# Side-chain swaps in a minibinder for PSF3

A lone asparagine sits among the nonpolar and charged side chains of a mostly helical site on the DNA replication complex GINS protein PSF3 from Chytriomycetaceae. This was the target for a 67-residue minibinder. All structures here were modelled, so every effect on binding should be read as a prediction rather than a measurement.

Target sequence: MTDKFWDIDDVLAEQQKIPCFVSLDIPGYGFLDGNSSENLAKNTRVEMPFWLVYPMTVADSVEIEIPACFSKRVTDDLSTSAKSVNLNGLCPCFFYFGIKFVNLIEGIALGKVLAEAFSERLAEIMRYSQSGRSYSKFISFLDDTEKQIFQIGRESAHLMQMWSNGLCNNDKIQAARVLKKTNVKM

Starting binder: MSEDLFKEFKDALKELGEKNPGLKKFYEGVFKTMDKFFKLIKNPESFIFFKELLTNVGEKLIEFEKR

The two are predicted to dock like this:
């Protein structure tokens, strides 16, 4: 398995700012507080990019606070009506960053909210992608991951229409003829 | 380890795509997304979250297919 460093989703997620409380003086990092001092002072609140937070947490130099995009207001809204939340406006890499963040803090409760929200919104993404609609308020709310899934769904619907019109090779017709009933195990 | 569960998830999505060829690419896209998420999980306790994510996604896909 290969992690590609230049995966745009990962680059964007790694740059997300995370509010931190500084537990110890940290030499050389005063610039994070907008200070000309070279040291980041103990008991200061700063925002750090995700890629910096992980090693600081391992070193016990900072304590992580919850980013605004995962605030209680946002998680309550997602729990109430997942499809109604404008995730693109909050964070274009919302789910990718969210999973990285849950893994960082072992945040079971936040993880549960994200898992439920993703599955609820996925159901809507399936419906819209297959309905032939080119625009919807819901579609404008999707984060980058959801947009990718939606576009794949649109491409799938287009290929299916081409198959019905006889514009694709016979391999697709043959696959339809050998369809089998299947139960999904989880 | 969650690798066995994830392989079962992959096989289930493949079977759903065979049942409904018009959604085959969609299910492949869902799997690719879940694979990207799986690769982000490094802590053993975070696999609990991932199992819940897979379960929720699987249930929604099954519900969609039953209609």
């Amino acid at each position: 398995m290969t992690d590609k460093f230049w995966d745009i989703d990962d680059v964007l997620a790694e740059q997300q700012k995370i509010p931190c409380f500084v537990s110890l003086d940290i030499p050389g990092y005063g610039f994070l507080d907008g200070n000309s001092s070279e040291n980041l002072a103990k008991n200061t609140r700063v925002e750090m990019p995700f890629w910096l937070v992980y090693p600081m947490t391992v070193a016990d130099s900072v304590e992580i606070e919850i980013p605004a995009c995962f605030s209680k207001r946002v998680t309550d809204d997602l729990s109430t009506s997942a499809k109604s939340v404008n995730l693109n406006g909050l964070c274009p890499c919302f789910f990718y960053f969210g999973i990285k963040f849950v893994n960082l803090i072992e945040g079971i409760a936040l993880g549960k909210v994200l898992a439920e929200a993703f599955s609820e919104r996925l159901a809507e993404i399936m419906r819209y992608s297959q309905s032939g609609r080119s625009y919807s308020k819901f579609i404008s709310f999707l984060d980058d991951t959801e947009k990718q899934i939606f576009q794949i769904g649109r491409e799938s619907a287009h290929l299916m229409q081409m198959w019905s019109n006889g514009l694709c090779n016979n391999d697709k017709i043959q696959a339809a003829r050998v369809l089998k009933k299947t139960n999904v195990k989880m | 380890m969650s690798e066995d569960l994830f392989k079962e998830f992959k096989d289930a999505l493949k079977e759903l795509g065979e049942k409904n060829p018009g959604l085959k690419k969609f299910y492949e896209g869902v799997f690719k997304t879940m694979d990207k998420f799986f690769k982000l999980i490094k802590n053993p306790e975070s696999f609990i979250f991932f199992k819940e994510l897979l379960t929720n996604v699987g249930e929604k896909l099954i519900e969609f297919e039953k209609r």

Each mutant carried one or more swaps in the binder and was compared with the incumbent, the best design up to that point.

1. The swap K42->E changed a binder loop residue whose backbone hydrogen-bonded to that asparagine, target N103. The mutant ranked worse. E42 only grazed target Y54 and N103, the hydrogen bond was gone, and binder E52 lost touch with target K112. The new charge may have unsettled the loop, showing how a backbone contact can depend on the side chain.

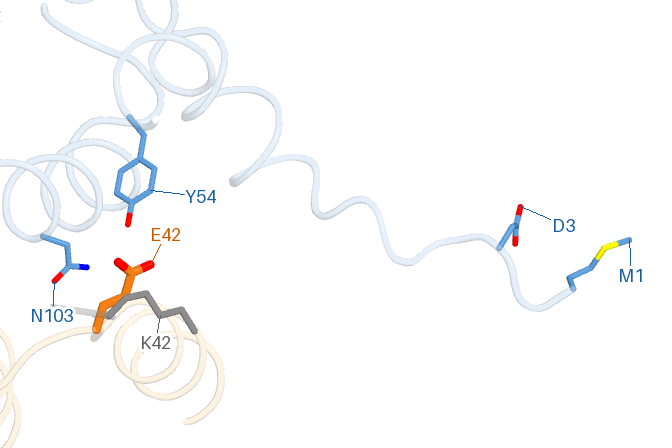
K42->E with target Y54 and N103; in close-ups the old side chain is gray, the new one orange and the target's residues blue. These views use one predicted model apiece and draw its polar contacts as dashes; some don't hold up in repeat predictions, and the text doesn't count them.

2. E15->S shortened a residue in helix 1 that had no lasting contact with the target. Predicted binding was essentially unchanged. S15 also stayed clear of the interface, which probably explains the tolerance, although binder V30 lost its contact with target L122. The starting design remained the incumbent.

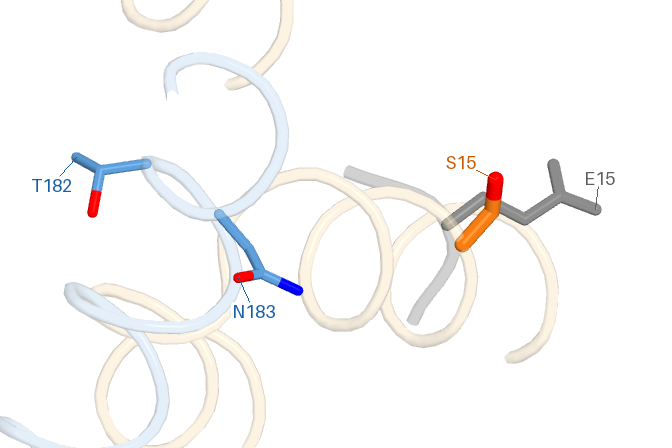
E15->S with target T182 and N183.

3. M34->I in helix 2 was paired with L53->Y in helix 3. Both original residues lay against target F118, and L53 also touched A115. The modelled interaction got much weaker. I34 no longer reached the target and Y53 kept only A115, so both let go of F118. Branched isoleucine and bulky tyrosine may have fitted around that ring less well, but their effects could not be separated.

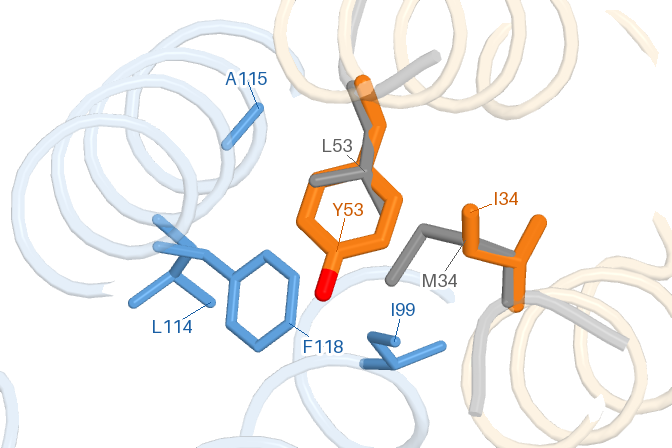
M34->I and L53->Y with target I99, L114, A115 and F118.

4. In helix 3, N56->Y replaced a residue that only brushed target A115, E116 and S119. This mutant came out far behind in the prediction. It could not be placed on the target with confidence, so its contacts were unknown. One possibility is that a large ring had no room so close to the target helix.

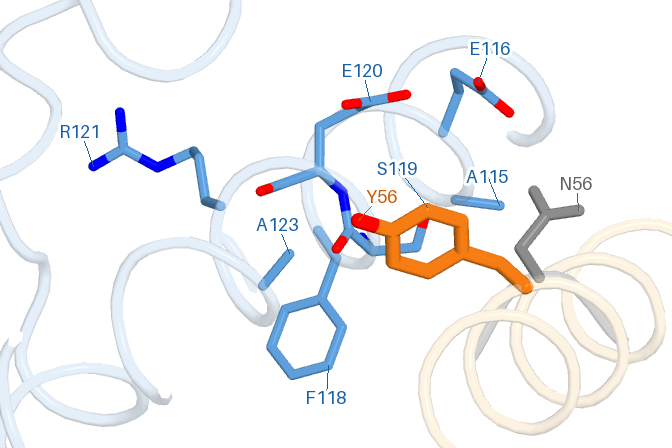
N56->Y, overlaid on the earlier design's pose, with target A115, E116 and S119.

5. S46->Q and T55->M both fell in helix 3. S46 nestled against target N103 and hydrogen-bonded to it, while T55 lay outside the interface. The predicted effect was strongly negative. Q46 merely skimmed target V102 and N103, M55 found no partner, and binder F49 lost V102. Glutamine may have been too long for serine's close hydrogen bond, though a cost from M55 could not be excluded.

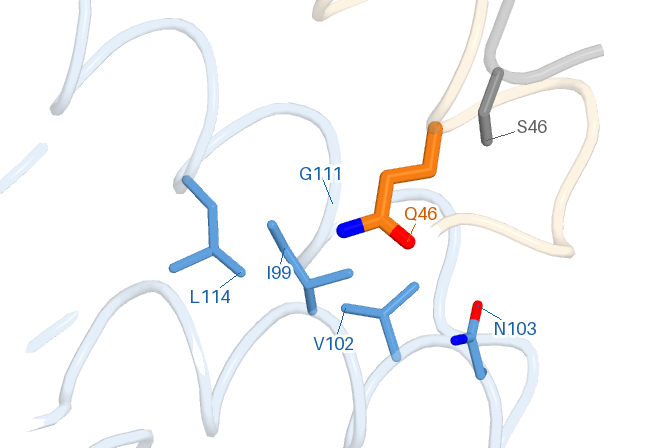
S46->Q, with the old binder overlaid on the new pose, beside target V102 and N103.

6. E15->R and E52->K turned acidic residues basic. E15 was away from the target, whereas E52 in helix 3 leaned on target K112. Predicted binding was sharply reduced. Neither new residue held a contact, the binder settled in a different position, and its S46 lost the hydrogen bond to target N103. Repulsion between K52 and target K112 was a plausible cause, but neither swap was tested alone.

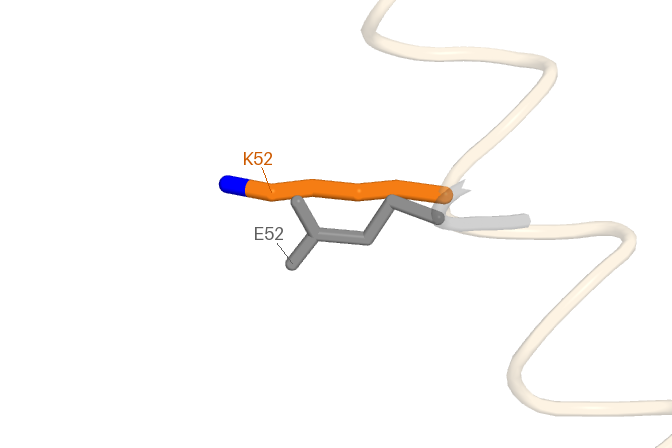
E52->K, with the old binder overlaid on the new pose and no target residue near enough to draw.

7. L23->R altered the loop before helix 2, where leucine made only glancing contact with target Q130 and S156. The mutant ranked better. R23 rested against Q130, and binder F64 reached that glutamine too. At the other end of the interface, binder K42 and N43 added contacts with target N103. A long side chain with a polar tip probably suited this polar edge better than leucine did. L23->R was carried forward in the new incumbent.

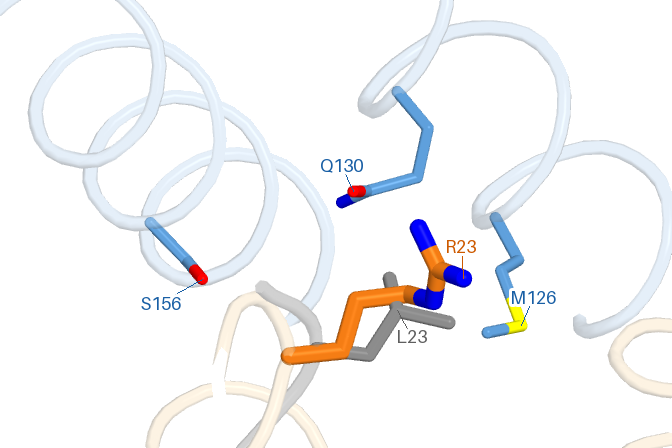
L23->R with target M126, Q130 and S156.

8. F49->Q removed a helix 3 ring that sat against target I99, V102, G111 and A115. The modelled interaction got weaker. Q49 touched target I108 and G111 and hydrogen-bonded to the I108 backbone, but gave up I99, V102 and A115. The new bond apparently did not repay the loss of nonpolar packing.

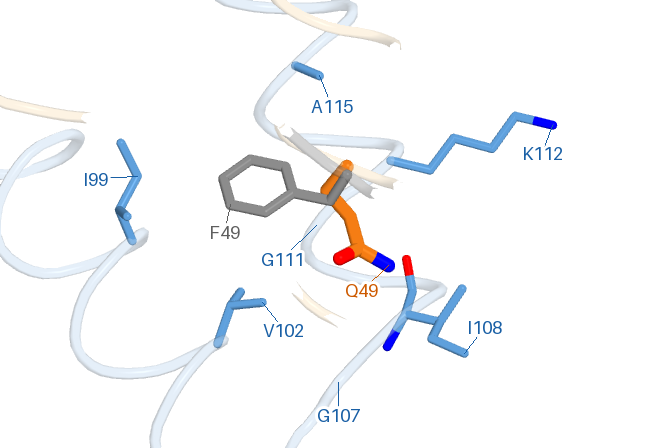
F49->Q with target I99, V102, I108, G111 and A115.

9. F37->H changed a helix 2 residue lodged among target Y96, I99, F118 and T145. Predicted binding fell steeply. No reliable arrangement of the complex emerged, leaving no new contacts to inspect. Histidine is smaller and more polar than phenylalanine, and was probably a poor match for this largely hydrophobic pocket.

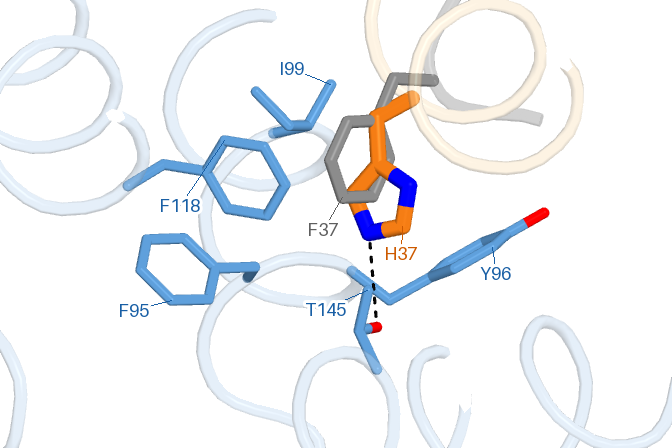
F37->H with target F95, Y96, I99, F118 and T145.

10. F37->H was next combined with N56->D. In the incumbent, F37 occupied the same pocket and N56 lightly touched target A115, E116 and S119. The pair ranked far worse. H37 contacted target F95, Y96 and I99 and hydrogen-bonded to T145, but missed F118, while D56 hydrogen-bonded to target S119. These polar bonds did not rescue the design. Since F37->H had been costly alone, the result said little about D56.

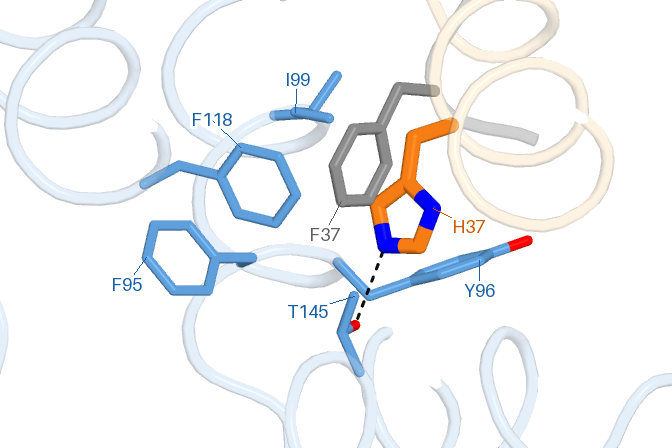
F37->H with target F95, Y96, I99, F118 and T145.

11. E52->N and K60->L each removed a charge from helix 3. E52 touched target K112 and lay near the like-charged E116, and K60 lay along target S119, E120 and A123, forming a salt bridge with E120. The mutant came out behind in the prediction. N52 had no regular partner, and L60 contacted target L122, A123 and M126. The binder moved, and its N43 lost hydrogen bonds to target N103. The added nonpolar contact may not have offset the missing salt bridge, although either swap could have been responsible.

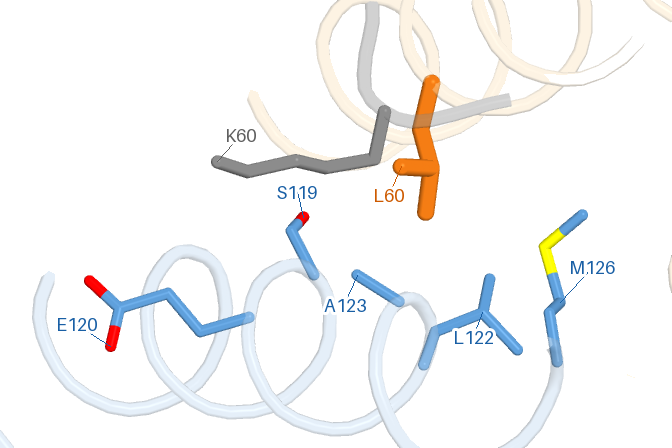
K60->L with target S119, E120, L122, A123 and M126.

12. F26->M and G29->R were made together in helix 2. F26 rested on target M126, I149 and G153, while G29 scarcely reached I152. Predicted binding was improved. M26 kept the phenylalanine's partners, and R29 stretched over target Q148, I149 and I152, hydrogen-bonding to Q148. Binder R23 also gained a hydrogen bond to target Q130. Arginine likely covered surface that glycine had left bare, but the gain could be credited only to the pair. Both swaps joined L23->R in the incumbent.

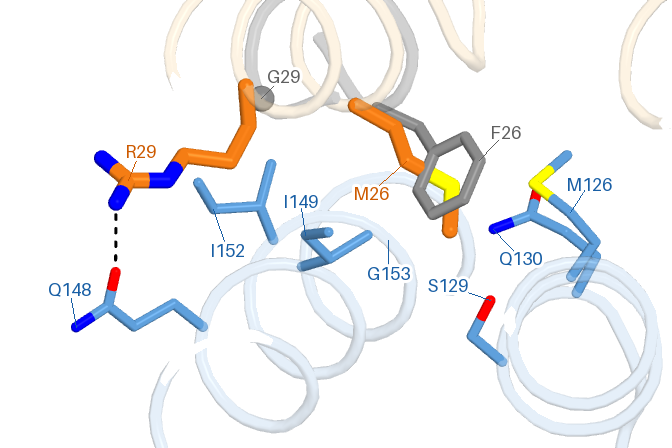
F26->M and G29->R with target M126, Q148, I149, I152 and G153.

13. F49->Y added a hydroxyl to the ring that contacted target I99, V102 and G111. The predicted effect was large and negative. Y49 lay against target G111 and K112, having left I99 and V102, and binder R23 lost its hydrogen bond to target Q130. As with glutamine, a polar group seemed to draw this side chain off its nonpolar patch.

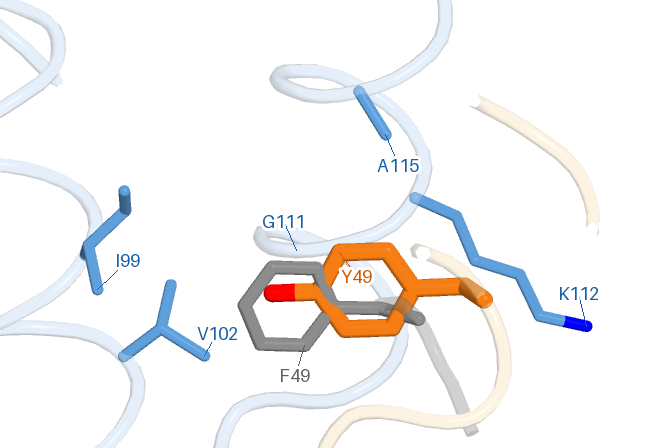
F49->Y with target I99, V102, G111, K112 and A115.

14. F37->H and F49->Y were then combined, replacing the ring on target F95, Y96 and I99 and the ring on I99, V102 and G111. The modelled interaction became far weaker. H37 touched target Y96 and T145, hydrogen-bonding to the latter, while Y49 made no persistent contact. Neither reached I99, consistent with a loss of hydrophobic anchoring and with each swap's result alone.

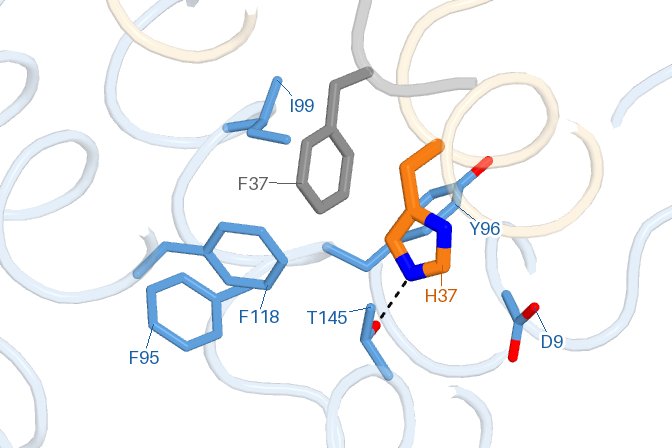
F37->H with target F95, Y96, I99 and T145.

15. R29->K was paired with E52->K. R29 spanned target Q148, I149 and I152 and hydrogen-bonded to Q148, while E52 by now only grazed target K112. The mutant ranked much worse. K29 hydrogen-bonded to target Y96 and Q148 but lost I152, and K52 had no stable contact. The binder was displaced, taking its R23 off target Q130. Every mutant that replaced E52 had moved and fallen behind, hinting that its charge mattered, but each carried another swap as well.

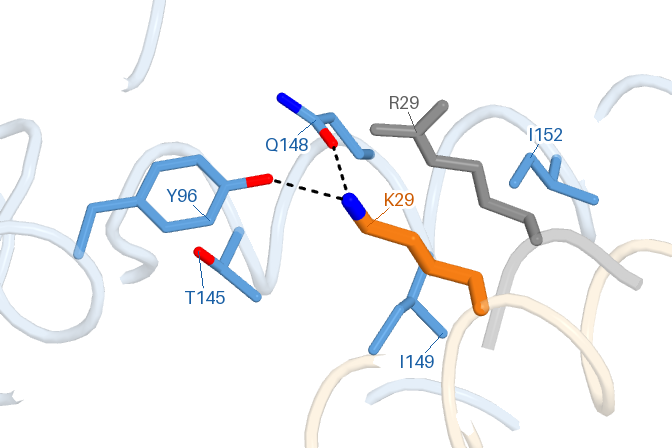
R29->K with target Y96, T145, Q148, I149 and I152.

The best design was mutant 12, carrying L23->R, F26->M and G29->R. It ranked far better than the starting binder, and its interface was predicted with confidence.

Final binder: MSEDLFKEFKDALKELGEKNPGRKKMYERVFKTMDKFFKLIKNPESFIFFKELLTNVGEKLIEFEKR

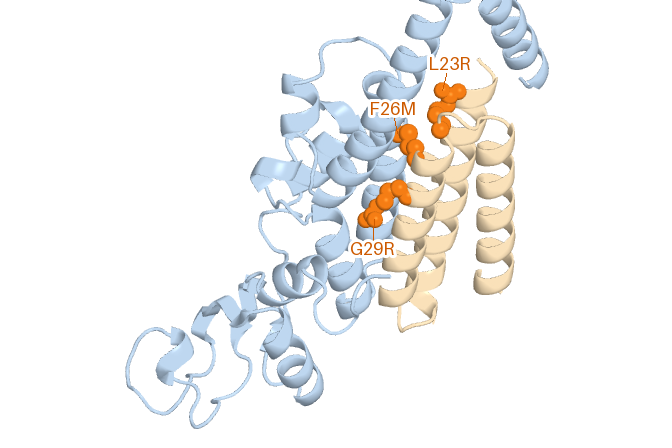
The final complex, with the target pale blue, the binder pale orange and the side chains that differ from the start as orange spheres.

For this target, the predictions favored a hydrophobic center with polar edges. The clearest preferences were for phenylalanine at binder position 37, against target F95, Y96 and I99, and at 49, against I99, V102 and G111. Nonpolar M34 and L53 covered target F118, and the untested V57 and L61 extended that surface toward L122 and M126.

At one edge, the predictions favored arginine at binder position 23 for target Q130, and M26 together with R29 along target Q148, I149, I152 and G153. At the other, they favored keeping binder K42, N43 and the small S46 around target N103. Binder E52 and the salt bridge from K60 to target E120 also seemed worth keeping, on less direct evidence. The swaps to avoid were polar replacements at 37 or 49, even those offering a new hydrogen bond, along with glutamate at 42 and a bulky tyrosine at 56.